On bL9, the bacterial large ribosomal subunit protein, the binder covers a long helix studded with charged and oily side chains, a neighbouring patch of strands and loops, and a short stretch of a further helix. What does such a mixed surface ask of a partner? Every structure here, and every gain or loss in binding, is a model's prediction; none of it has been observed at the bench.

The target, bL9: MKVILMADVKTLGRRGEVVEVSDGYARNFLYPQNLAVQATADALRRLKEQEAAAERRVKKGMKEAAKLAGALEGFELVLKEKVSESGKLYAAVTAKAIAKALKKAKFDIEDDMVELDPIKETGEREVTVNLPHGFEATIRVRIEAA

The starting binder: MKKDYMKLVLEDIKTGEKFILYIEVDIEDPVAQLLLWRNIEIAAASYGFELVEVSEPPTSDDPDPEIDEDDPTVRYLIKEIEELAEEFR

In silico complex, binder last:
């Protein structure tokens, strides 16, 4: 009978492969150990359909991440903050503050996407925004005295 | 029979570094469970990872897995895997 492997099985194949085995081997060894499922026509059809859907999902996500990365690259973000007489900020600029400013600029960016240590001084800094599928962008953050 | 938790081992294709993720799987249909694993494999590949093991966790006490959440790629992949598991349940 044909089975689809749910795990790598030495001498049979890798997870996801369809292999021919004896009915007794499937019934007495593979199925009780959750190592395979029967490769019915319906199971194979569902597998093929889901693989195609998963690949489309990945392509869409990568395209969206790439587009966002391109739009963010080199974007200049200006923040005006209160400073002390020494030129230090009264409150550090955090990833949350940068993400909020980016959302106002119509970029769908969350705090955990922004990579920085809190900024305690005025000036310019390059800040990395991490995106899905290994994409990233570098923005320019200028912090000015209000 | 359905399983409460499954152990996933993911390996960075370039570095060979691995991390372990436990996900709750409440799926009665073995074919649907297989479809979930295949979706996770495809998603992981897009992040540069290979799903190298899917197994039942040991019945004894395991230490809680420590995941390097400093790596944004790992954080995104974990989030996507968890969303997939939810969608299939």
């Amino acid at each position: 009978m044909k089975v689809i492997l749910m795990a790598d099985v030495k001498t049979l194949g890798r997870r996801g492969e369809v292999v021919e085995v004896s009915d007794g081997y499937a019934r007495n060894f593979l199925y009780p150990q959750n190592l395979a499922v029967q490769a019915t026509a319906d199971a194979l059809r569902r597998l093929k359909e889901q693989e195609a859907a998963a690949e489309r999902r990945v392509k869409k996500g990568m395209k969206e991440a790439a587009k966002l990365a391109g739009a963010l690259e080199g974007f200049e973000l200006v923040l005006k903050e209160k400073v002390s007489e020494s030129g230090k900020l009264y409150a550090a600029v955090t990833a949350k503050a940068i993400a909020k400013a980016l959302k106002k600029a119509k970029f769908d960016i969350e705090d955990d996407m922004v990579e920085l240590d809190p900024i305690k001084e005025t000036g310019e800094r390059e800040v990395t925004v991490n995106l899905p599928h290994g994409f990233e962008a570098t923005i320019r953050v200028r912090i000015e005295a209000a | 029979m359905k399983k409460d938790y499954m152990k996933l081992v993911l390996e960075d294709i370039k570095t060979g570094e691995k991390f372990i993720l436990y996900i709750e799987v409440d799926i009665e249909d073995p074919v649907a469970q297989l479809l979930l694993w295949r979706n996770i494999e495809i998603a992981a590949a897009s992040y540069g990872f290979e799903l190298v093991e899917v197994s039942e966790p040991p019945t004894s006490d395991d230490p809680d897995p420590e995941i390097d959440e400093d790596d944004p790629t790992v954080r995104y992949l974990i989030k996507e895997i968890e969303e997939l598991a939810e969608e299939f349940r």

Where do the two meet? The binder's first helix carries Leu34, Leu35, Arg38, Glu41, Ile42 and Tyr47, and runs over target residues from Ile4 and Met6 across to Leu47, Glu51 and Ala54. Its second helix brings Tyr76 to the target's Met113 and Pro132, and Glu87 to the target's Arg57. A strand between them sets Glu50 near the target's Arg14.

## Glu41, Ser46 and Tyr47

Is complex formation with the target favoured or disfavoured by Glu41→Gln/Ser46→Ala/Tyr47→Glu? In the starting binder, Glu41 forms a salt bridge with the target's Arg15, Ser46 packs on Val58 and hydrogen-bonds to His133, and Tyr47 lies against Pro132 and His133.

Disfavoured, by prediction, and plainly so; the starting binder remains the current lead. Gln41 hardly reaches Arg15, and Ala46 keeps only Val58. Glu47 hydrogen-bonds to His133 but loses Pro132, while the binder's Tyr76 lets go of Met113 and Asn130. One likely factor is that neutral Gln41 cannot pair with Arg15's charge.

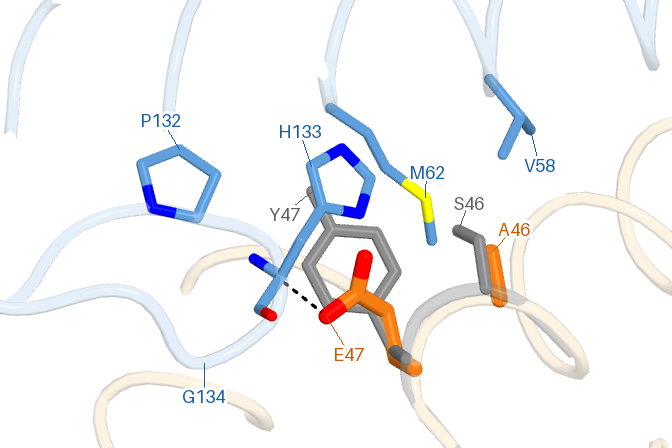
Binder mutations Tyr47→Glu and Ser46→Ala near the target's Val58, Pro132 and His133, with old side chains gray, new ones orange and target residues blue. Dashes in these pictures mark polar contacts in a single prediction; the discussion ignores those that don't recur across predictions.

## Leu35, Arg38 and Tyr47

Is binding to the target diminished in the Leu35→Tyr/Arg38→Gln/Tyr47→Glu variant? Leu35 packs on the target's Arg46, Leu47 and Gln50. Arg38 covers Leu47 and pairs with Glu51, and Tyr47 sits on Pro132 and His133.

Yes, the model predicts a large loss, and the current lead stands. The whole binder shifts. Tyr35 keeps only Gln50, Gln38 keeps only Leu47, and Glu47 trades its packing for hydrogen bonds to His133. The binder's Asp29 also loses its salt bridge with Arg46. Gln38 has no charge to offer Glu51, which may contribute.

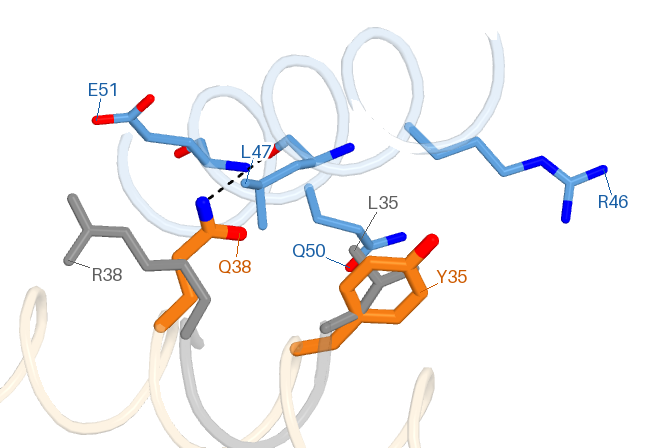
Binder mutations Leu35→Tyr and Arg38→Gln beside the target's Arg46, Leu47, Gln50 and Glu51.

## Glu53 and Phe88

Would Glu53→Tyr/Phe88→Ile leave the binder binding the target any differently from the current lead? Both residues are marginal: Glu53, on the strand, grazes the target's Arg15, and Phe88, near the end of the second helix, grazes Gln50.

Yes, far more weakly, according to the prediction, so neither mutation is kept. Tyr53 still only grazes Arg15, Ile88 has no lasting contact, and the binder's Pro30 even gains packing on Val37. These contacts do not account for so large a drop.

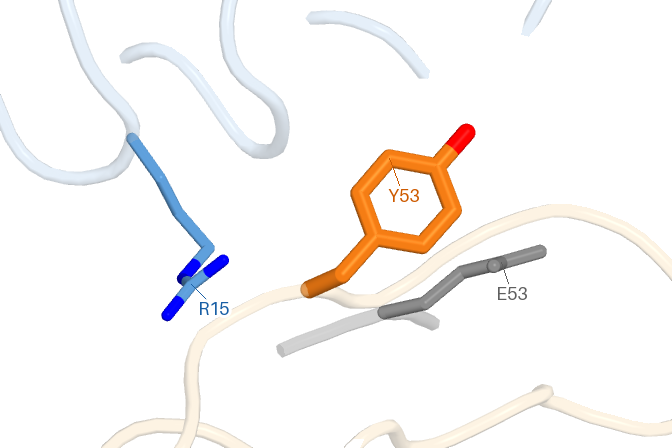
Binder mutation Glu53→Tyr near the target's Arg15.

## Lys3 and Ser46

Any binding benefit from Lys3→Gln/Ser46→Leu? Lys3 has no steady contact with the target, while Ser46 packs on Val58 and hydrogen-bonds to His133.

None; the pair is a serious predicted liability, and the current lead is unchanged. The model cannot settle on a placement for this binder, so there are no new contacts to read. Leucine is much bulkier than serine, and may be too large for the space beside Val58.

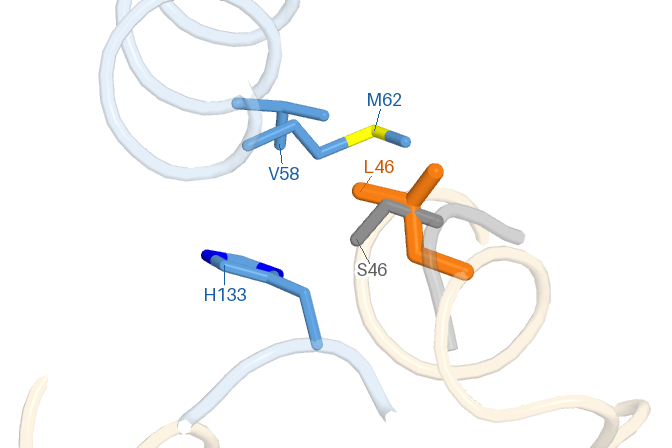
Binder mutation Ser46→Leu beside the target's Val58, Met62 and His133.

## Asn39 and Ser46

Which better describes the Asn39→Val/Ser46→Gly variant: a stronger binder than the current lead, or a weaker one? Asn39 brushes the target's Gln50, Ala54 and Arg57. Ser46 has the same two partners as before, Val58 and His133.

A stronger binder, by prediction, and both mutations are carried forward. Val39 now packs on Gln50 and Ala54, and Gly46 hydrogen-bonds to His133 through its own backbone. The binder's Leu84 gains Arg57, while Gln33 loses Met6. Apolar Val39 probably suits Ala54 better than polar asparagine did, though the two mutations' shares cannot be separated.

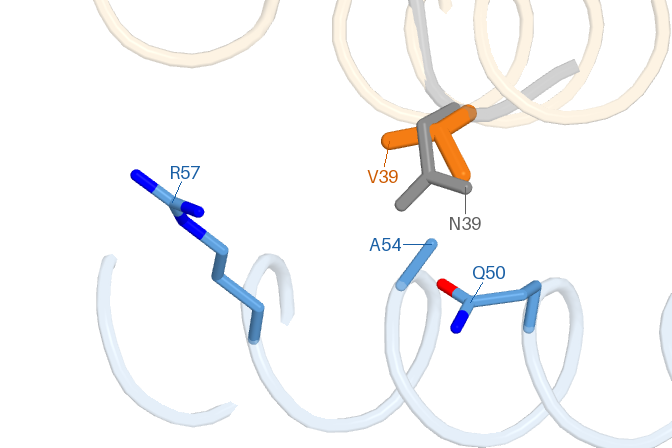
Binder mutation Asn39→Val against the target's Gln50, Ala54 and Arg57.

## Arg38, Tyr47 and Glu80

Is complex formation favoured or disfavoured by Arg38→Lys/Tyr47→Thr/Glu80→Gln? In the current lead, Arg38 pairs with the target's Glu51 and packs on Leu47, Tyr47 covers Pro132 and His133, and Glu80 forms a salt bridge with Arg57.

Strongly disfavoured, the model predicts, and the current lead holds. No reliable arrangement of the complex emerges, so what the new residues touch is unknown. Lys38 keeps its positive charge, but Gln80 gives up the negative charge that faces Arg57, a plausible part of the loss.

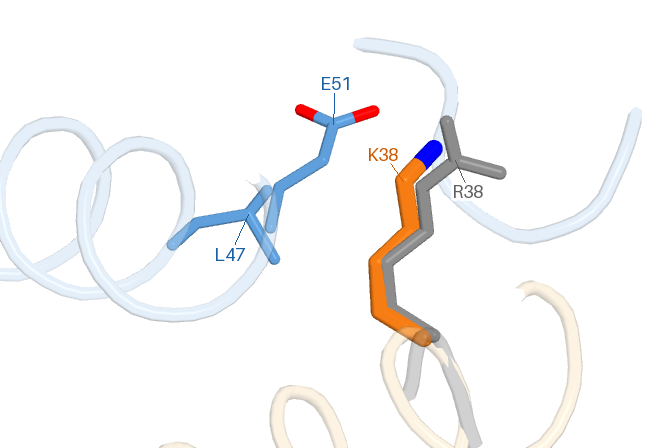
Binder mutation Arg38→Lys near the target's Leu47 and Glu51.

## Leu34, Val39 and Val54

Is binding diminished in the Leu34→Glu/Val39→Pro/Val54→Tyr variant? Leu34 packs on the target's Ile4 and Met6, Val39 on Gln50 and Ala54, and Val54, on the strand, on Arg15.

Yes, severely, by prediction, and all three mutations are dropped. Again the model gives no dependable placement, and so no contacts to compare. A charged glutamate is a poor match for oily Ile4 and Met6, which may be one cause among three.

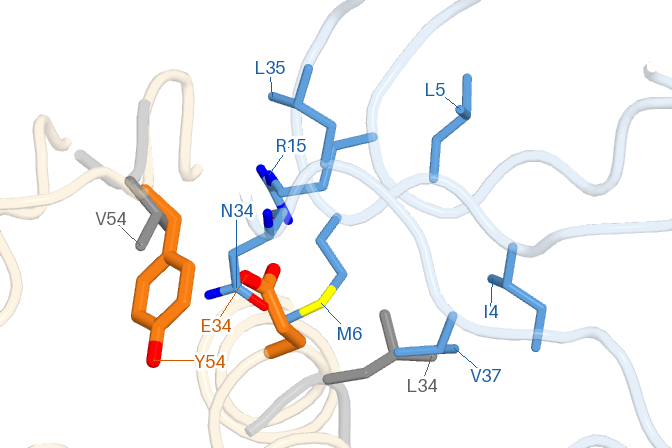
Binder mutations Leu34→Glu and Val54→Tyr, laid onto the earlier design's pose, near the target's Ile4, Met6 and Arg15.

## Arg38 and Glu87

Would Arg38→His/Glu87→Asp leave the binder binding any differently from the current lead? Arg38 packs on the target's Leu47 and Glu51 and forms a salt bridge with Glu51; Glu87, on the second helix, pairs with Arg57.

Yes, much more weakly, in the model's estimate, and the current lead stays. His38 still packs on both residues and hydrogen-bonds to Glu51, but Asp87 has no steady contact. Aspartate carries the same charge on a shorter side chain, so it probably falls short of Arg57.

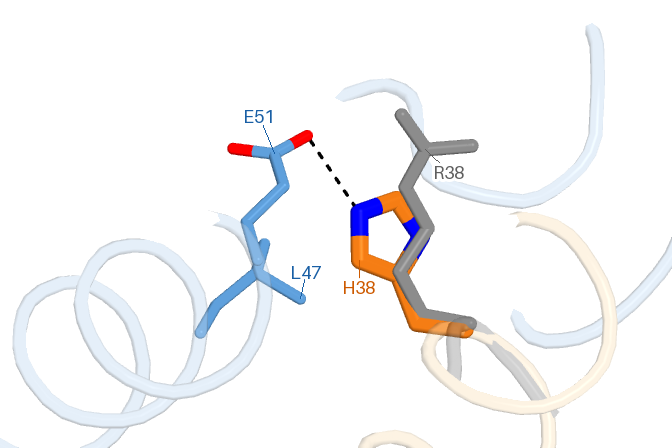
Binder mutation Arg38→His beside the target's Leu47 and Glu51.

## Met6, Thr73 and Tyr76

Any binding benefit from Met6→Val/Thr73→Gln/Tyr76→Phe? The binder's Met6 touches nothing steadily. Thr73 grazes the target's Gly134, while Tyr76 packs on Met113, Asn130, Leu131 and Pro132 and hydrogen-bonds to the backbone of Asn130.

Yes, a predicted benefit, and all three mutations join the current lead. Gln73 packs on Gly134 and hydrogen-bonds to the backbone of Leu131, His133 and Gly134. Phe76 keeps all its packing without the hydrogen bond, and Val6 still touches nothing. Elsewhere, the binder's Asp29 loses Arg46 and Leu51 loses Arg15. The longer, polar Gln73 is the likeliest source of the gain, though no design tests it alone.

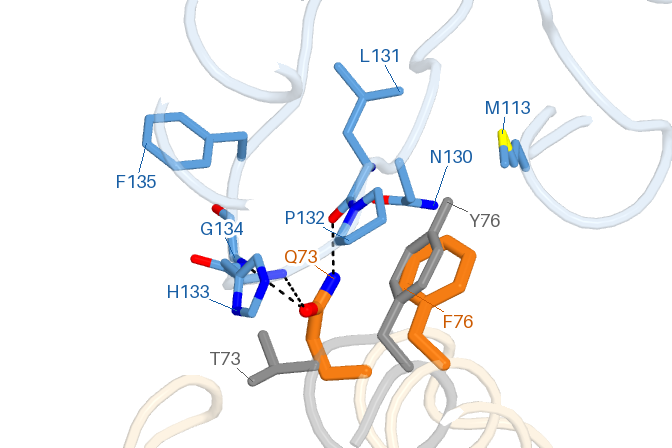
Binder mutations Tyr76→Phe and Thr73→Gln along the target's Met113, Asn130, Leu131, Pro132 and Gly134.

## Gln33, Val39 and Glu82

Which better describes the Gln33→Lys/Val39→Ala/Glu82→Arg variant: a stronger binder than the current lead, or a weaker one? Gln33 grazes the target's Met6, Val39 packs on Gln50 and Ala54, and Glu82 makes no steady contact.

Neither; it is predicted to bind about equally, and the current lead is retained. Ala39 keeps Gln50 but loses Ala54, Lys33 still grazes Met6, and Arg82 touches nothing. The binder's Leu34 loses Met6, while Asp29 regains Arg46 and Leu51 regains Arg15. These gains may offset the smaller alanine's lost packing.

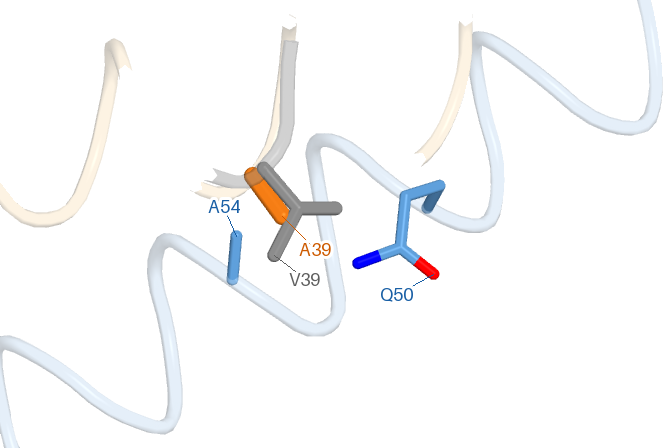
Binder mutation Val39→Ala near the target's Gln50 and Ala54.

## Gln33, Trp37 and Arg38

Is complex formation favoured or disfavoured by Gln33→Lys/Trp37→Phe/Arg38→Ala? Gln33 grazes the target's Met6, Trp37 grazes Met6 and Arg15, and Arg38 packs on Arg15 and Leu47 while pairing with Glu51.

Neither; predicted formation is essentially unaffected, and the current lead stays. Ala38 gives up the salt bridge and barely meets Leu47 and Glu51. Lys33 and Phe37, however, both pack on Met6, and the binder's Leu51 and Val54 gain Arg15. The new packing perhaps compensates for the lost charge pair.

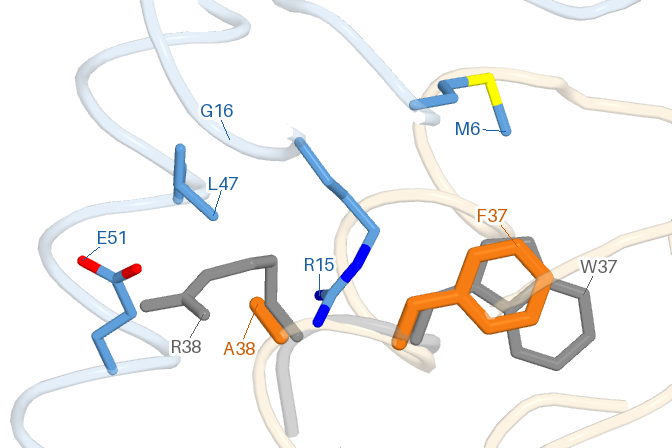
Binder mutations Arg38→Ala and Trp37→Phe near the target's Met6, Arg15, Leu47 and Glu51.

## Ala43 and Ala45

Is binding diminished in the Ala43→Val/Ala45→Arg variant? Ala43 lightly meets the target's Val58, and Ala45 faces away from any steady contact.

No, it is predicted to be undiminished, but not improved either, so the current lead is kept. Val43 packs on Val58, Arg45 still touches nothing, and the binder's Glu80 adds packing on Arg57. The extra apolar contact at Val58 is probably too small to matter.

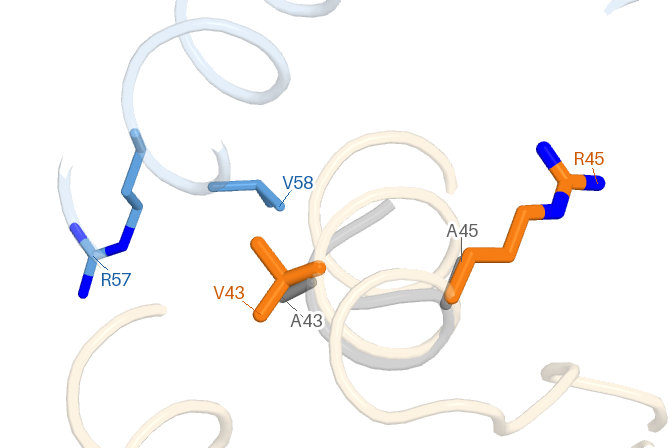
Binder mutations Ala43→Val and Ala45→Arg near the target's Arg57 and Val58.

## Asp26 and Gln33

Would Asp26→Thr/Gln33→Lys leave the binder binding any differently from the current lead? Asp26, in a loop, has no steady partner, and Gln33 only grazes the target's Met6.

No, essentially no differently, by prediction, and the current lead continues. Thr26 is as idle as Asp26, and Lys33 still grazes Met6. The binder's Leu51 gains Arg15, but Val39 loses Gln50 and Glu50 loses its salt bridge with Arg14. Both mutations sit where little is at stake, which fits the flat result.

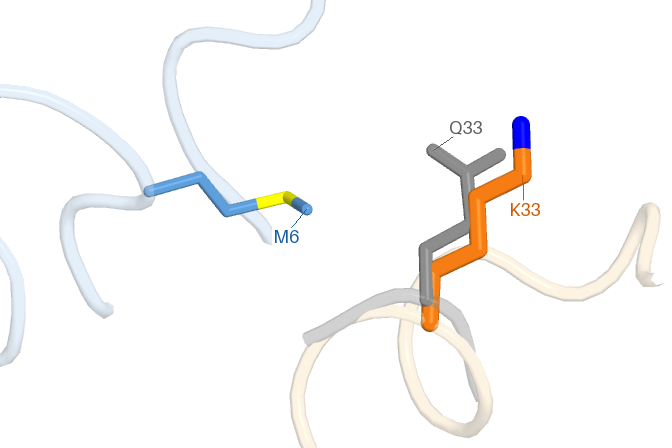
Binder mutation Gln33→Lys near the target's Met6.

## Leu34, Tyr47 and Arg75

Any binding benefit from Leu34→Tyr/Tyr47→Trp/Arg75→Lys? Leu34 packs on the target's Ile4 and Met6, Tyr47 on Pro132 and His133, and Arg75 hydrogen-bonds to the backbone of Asp112.

None; it is a marked liability in the prediction, and the current lead survives. Tyr34 packs on Met6, Gly16 and Leu47 but leaves Ile4. Trp47 keeps both old partners, and Lys75 has no steady contact. The larger, partly polar Tyr34 may fit less well than leucine beside Ile4.

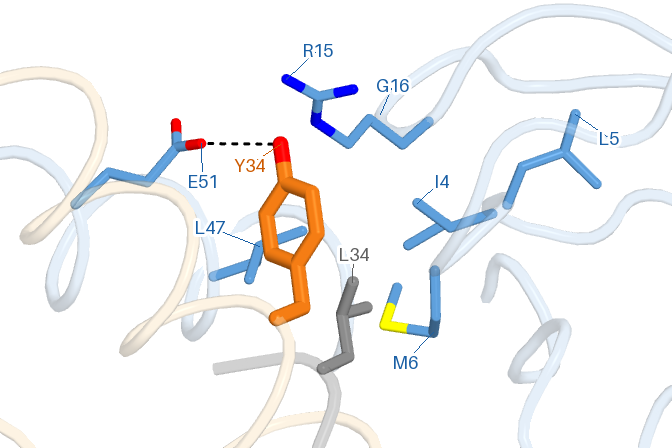
Binder mutation Leu34→Tyr near the target's Ile4, Met6, Gly16 and Leu47.

## Leu35 and Pro72

Which better describes the Leu35→His/Pro72→Gln variant: a stronger binder, or a weaker one? Leu35 packs on the target's Arg46, Leu47 and Gln50, and Pro72 packs on Asn130.

A much weaker one, the model predicts, and the current lead remains. His35 packs on Gln50 and Ala54 and hydrogen-bonds to the backbone of Gln50, but loses Arg46 and Leu47. Gln72 keeps Asn130 and adds a hydrogen bond to the backbone of Asp112. Polar His35 is probably a poor replacement for leucine's apolar cover over Leu47.

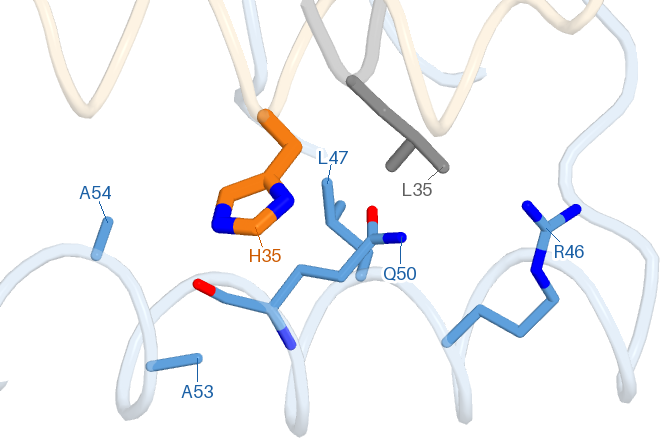
Binder mutation Leu35→His beside the target's Arg46, Leu47, Gln50 and Ala54.

## Lys18 and Ala32

Is complex formation favoured or disfavoured by Lys18→Glu/Ala32→Lys? Neither Lys18, on a strand, nor Ala32, on the first helix, has a steady contact with the target.

Neither; predicted formation is about the same, and the current lead is not replaced. Glu18 and Lys32 also touch nothing. The binder's Leu51 gains Arg15 and Gln33 gains a hydrogen bond to Asn34, while Glu50 loses Arg14. Charge changes this far from the target probably have little to act on.

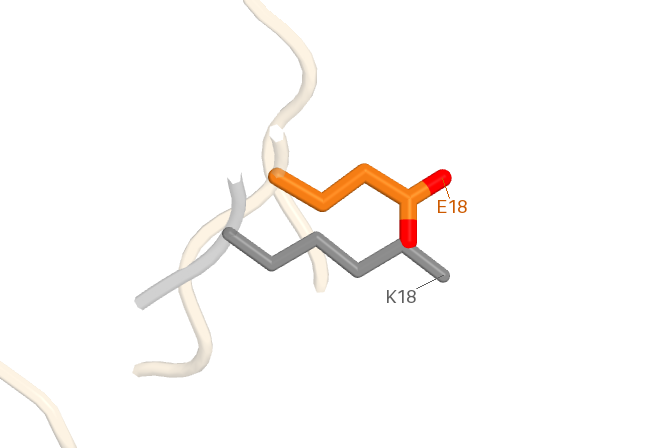
Binder mutation Lys18→Glu, with no target residue close enough to be drawn.

## What this surface asks for

The best design overall is the one carrying Val6, Val39, Gly46, Gln73 and Phe76, predicted to bind better than the starting binder: MKKDYVKLVLEDIKTGEKFILYIEVDIEDPVAQLLLWRVIEIAAAGYGFELVEVSEPPTSDDPDPEIDEDDPQVRFLIKEIEELAEEFR

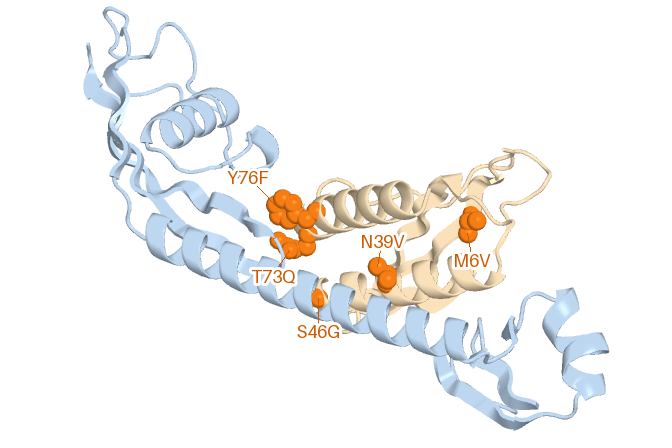
The whole final complex, target pale blue and binder pale orange, with side chains that differ from the start as orange spheres.

What, then, do the predictions favor? On the first helix, they favor leucine at binder positions 34 and 35, over the target's Ile4, Met6 and Leu47; every polar or charged replacement tried there belongs to a much weaker design, though always with other mutations. Tyrosine at 47 looks worth keeping against Pro132 and His133, since glutamate, threonine and tryptophan all appear in losing combinations. Position 46 seems to want something small: glycine sits in a winning pair, leucine in a failing one, yet alanine also appears in a weaker design. At 39, a small apolar residue serves, and proline is best avoided.

On the second helix, a long polar side chain at 73 and an aromatic ring at 76 suit the stretch from Asn130 to Gly134. Acids at 80 and 87 suit the target's Arg57, and glutamate at 41 suits Arg15; trimming or neutralising them is risky, though none is tested alone. Arginine at 38 pairs well with Glu51, but alanine is tolerated in one combination, so its necessity is uncertain. Changes at 18, 26, 32, 33, 45 and 82 are predicted to gain little.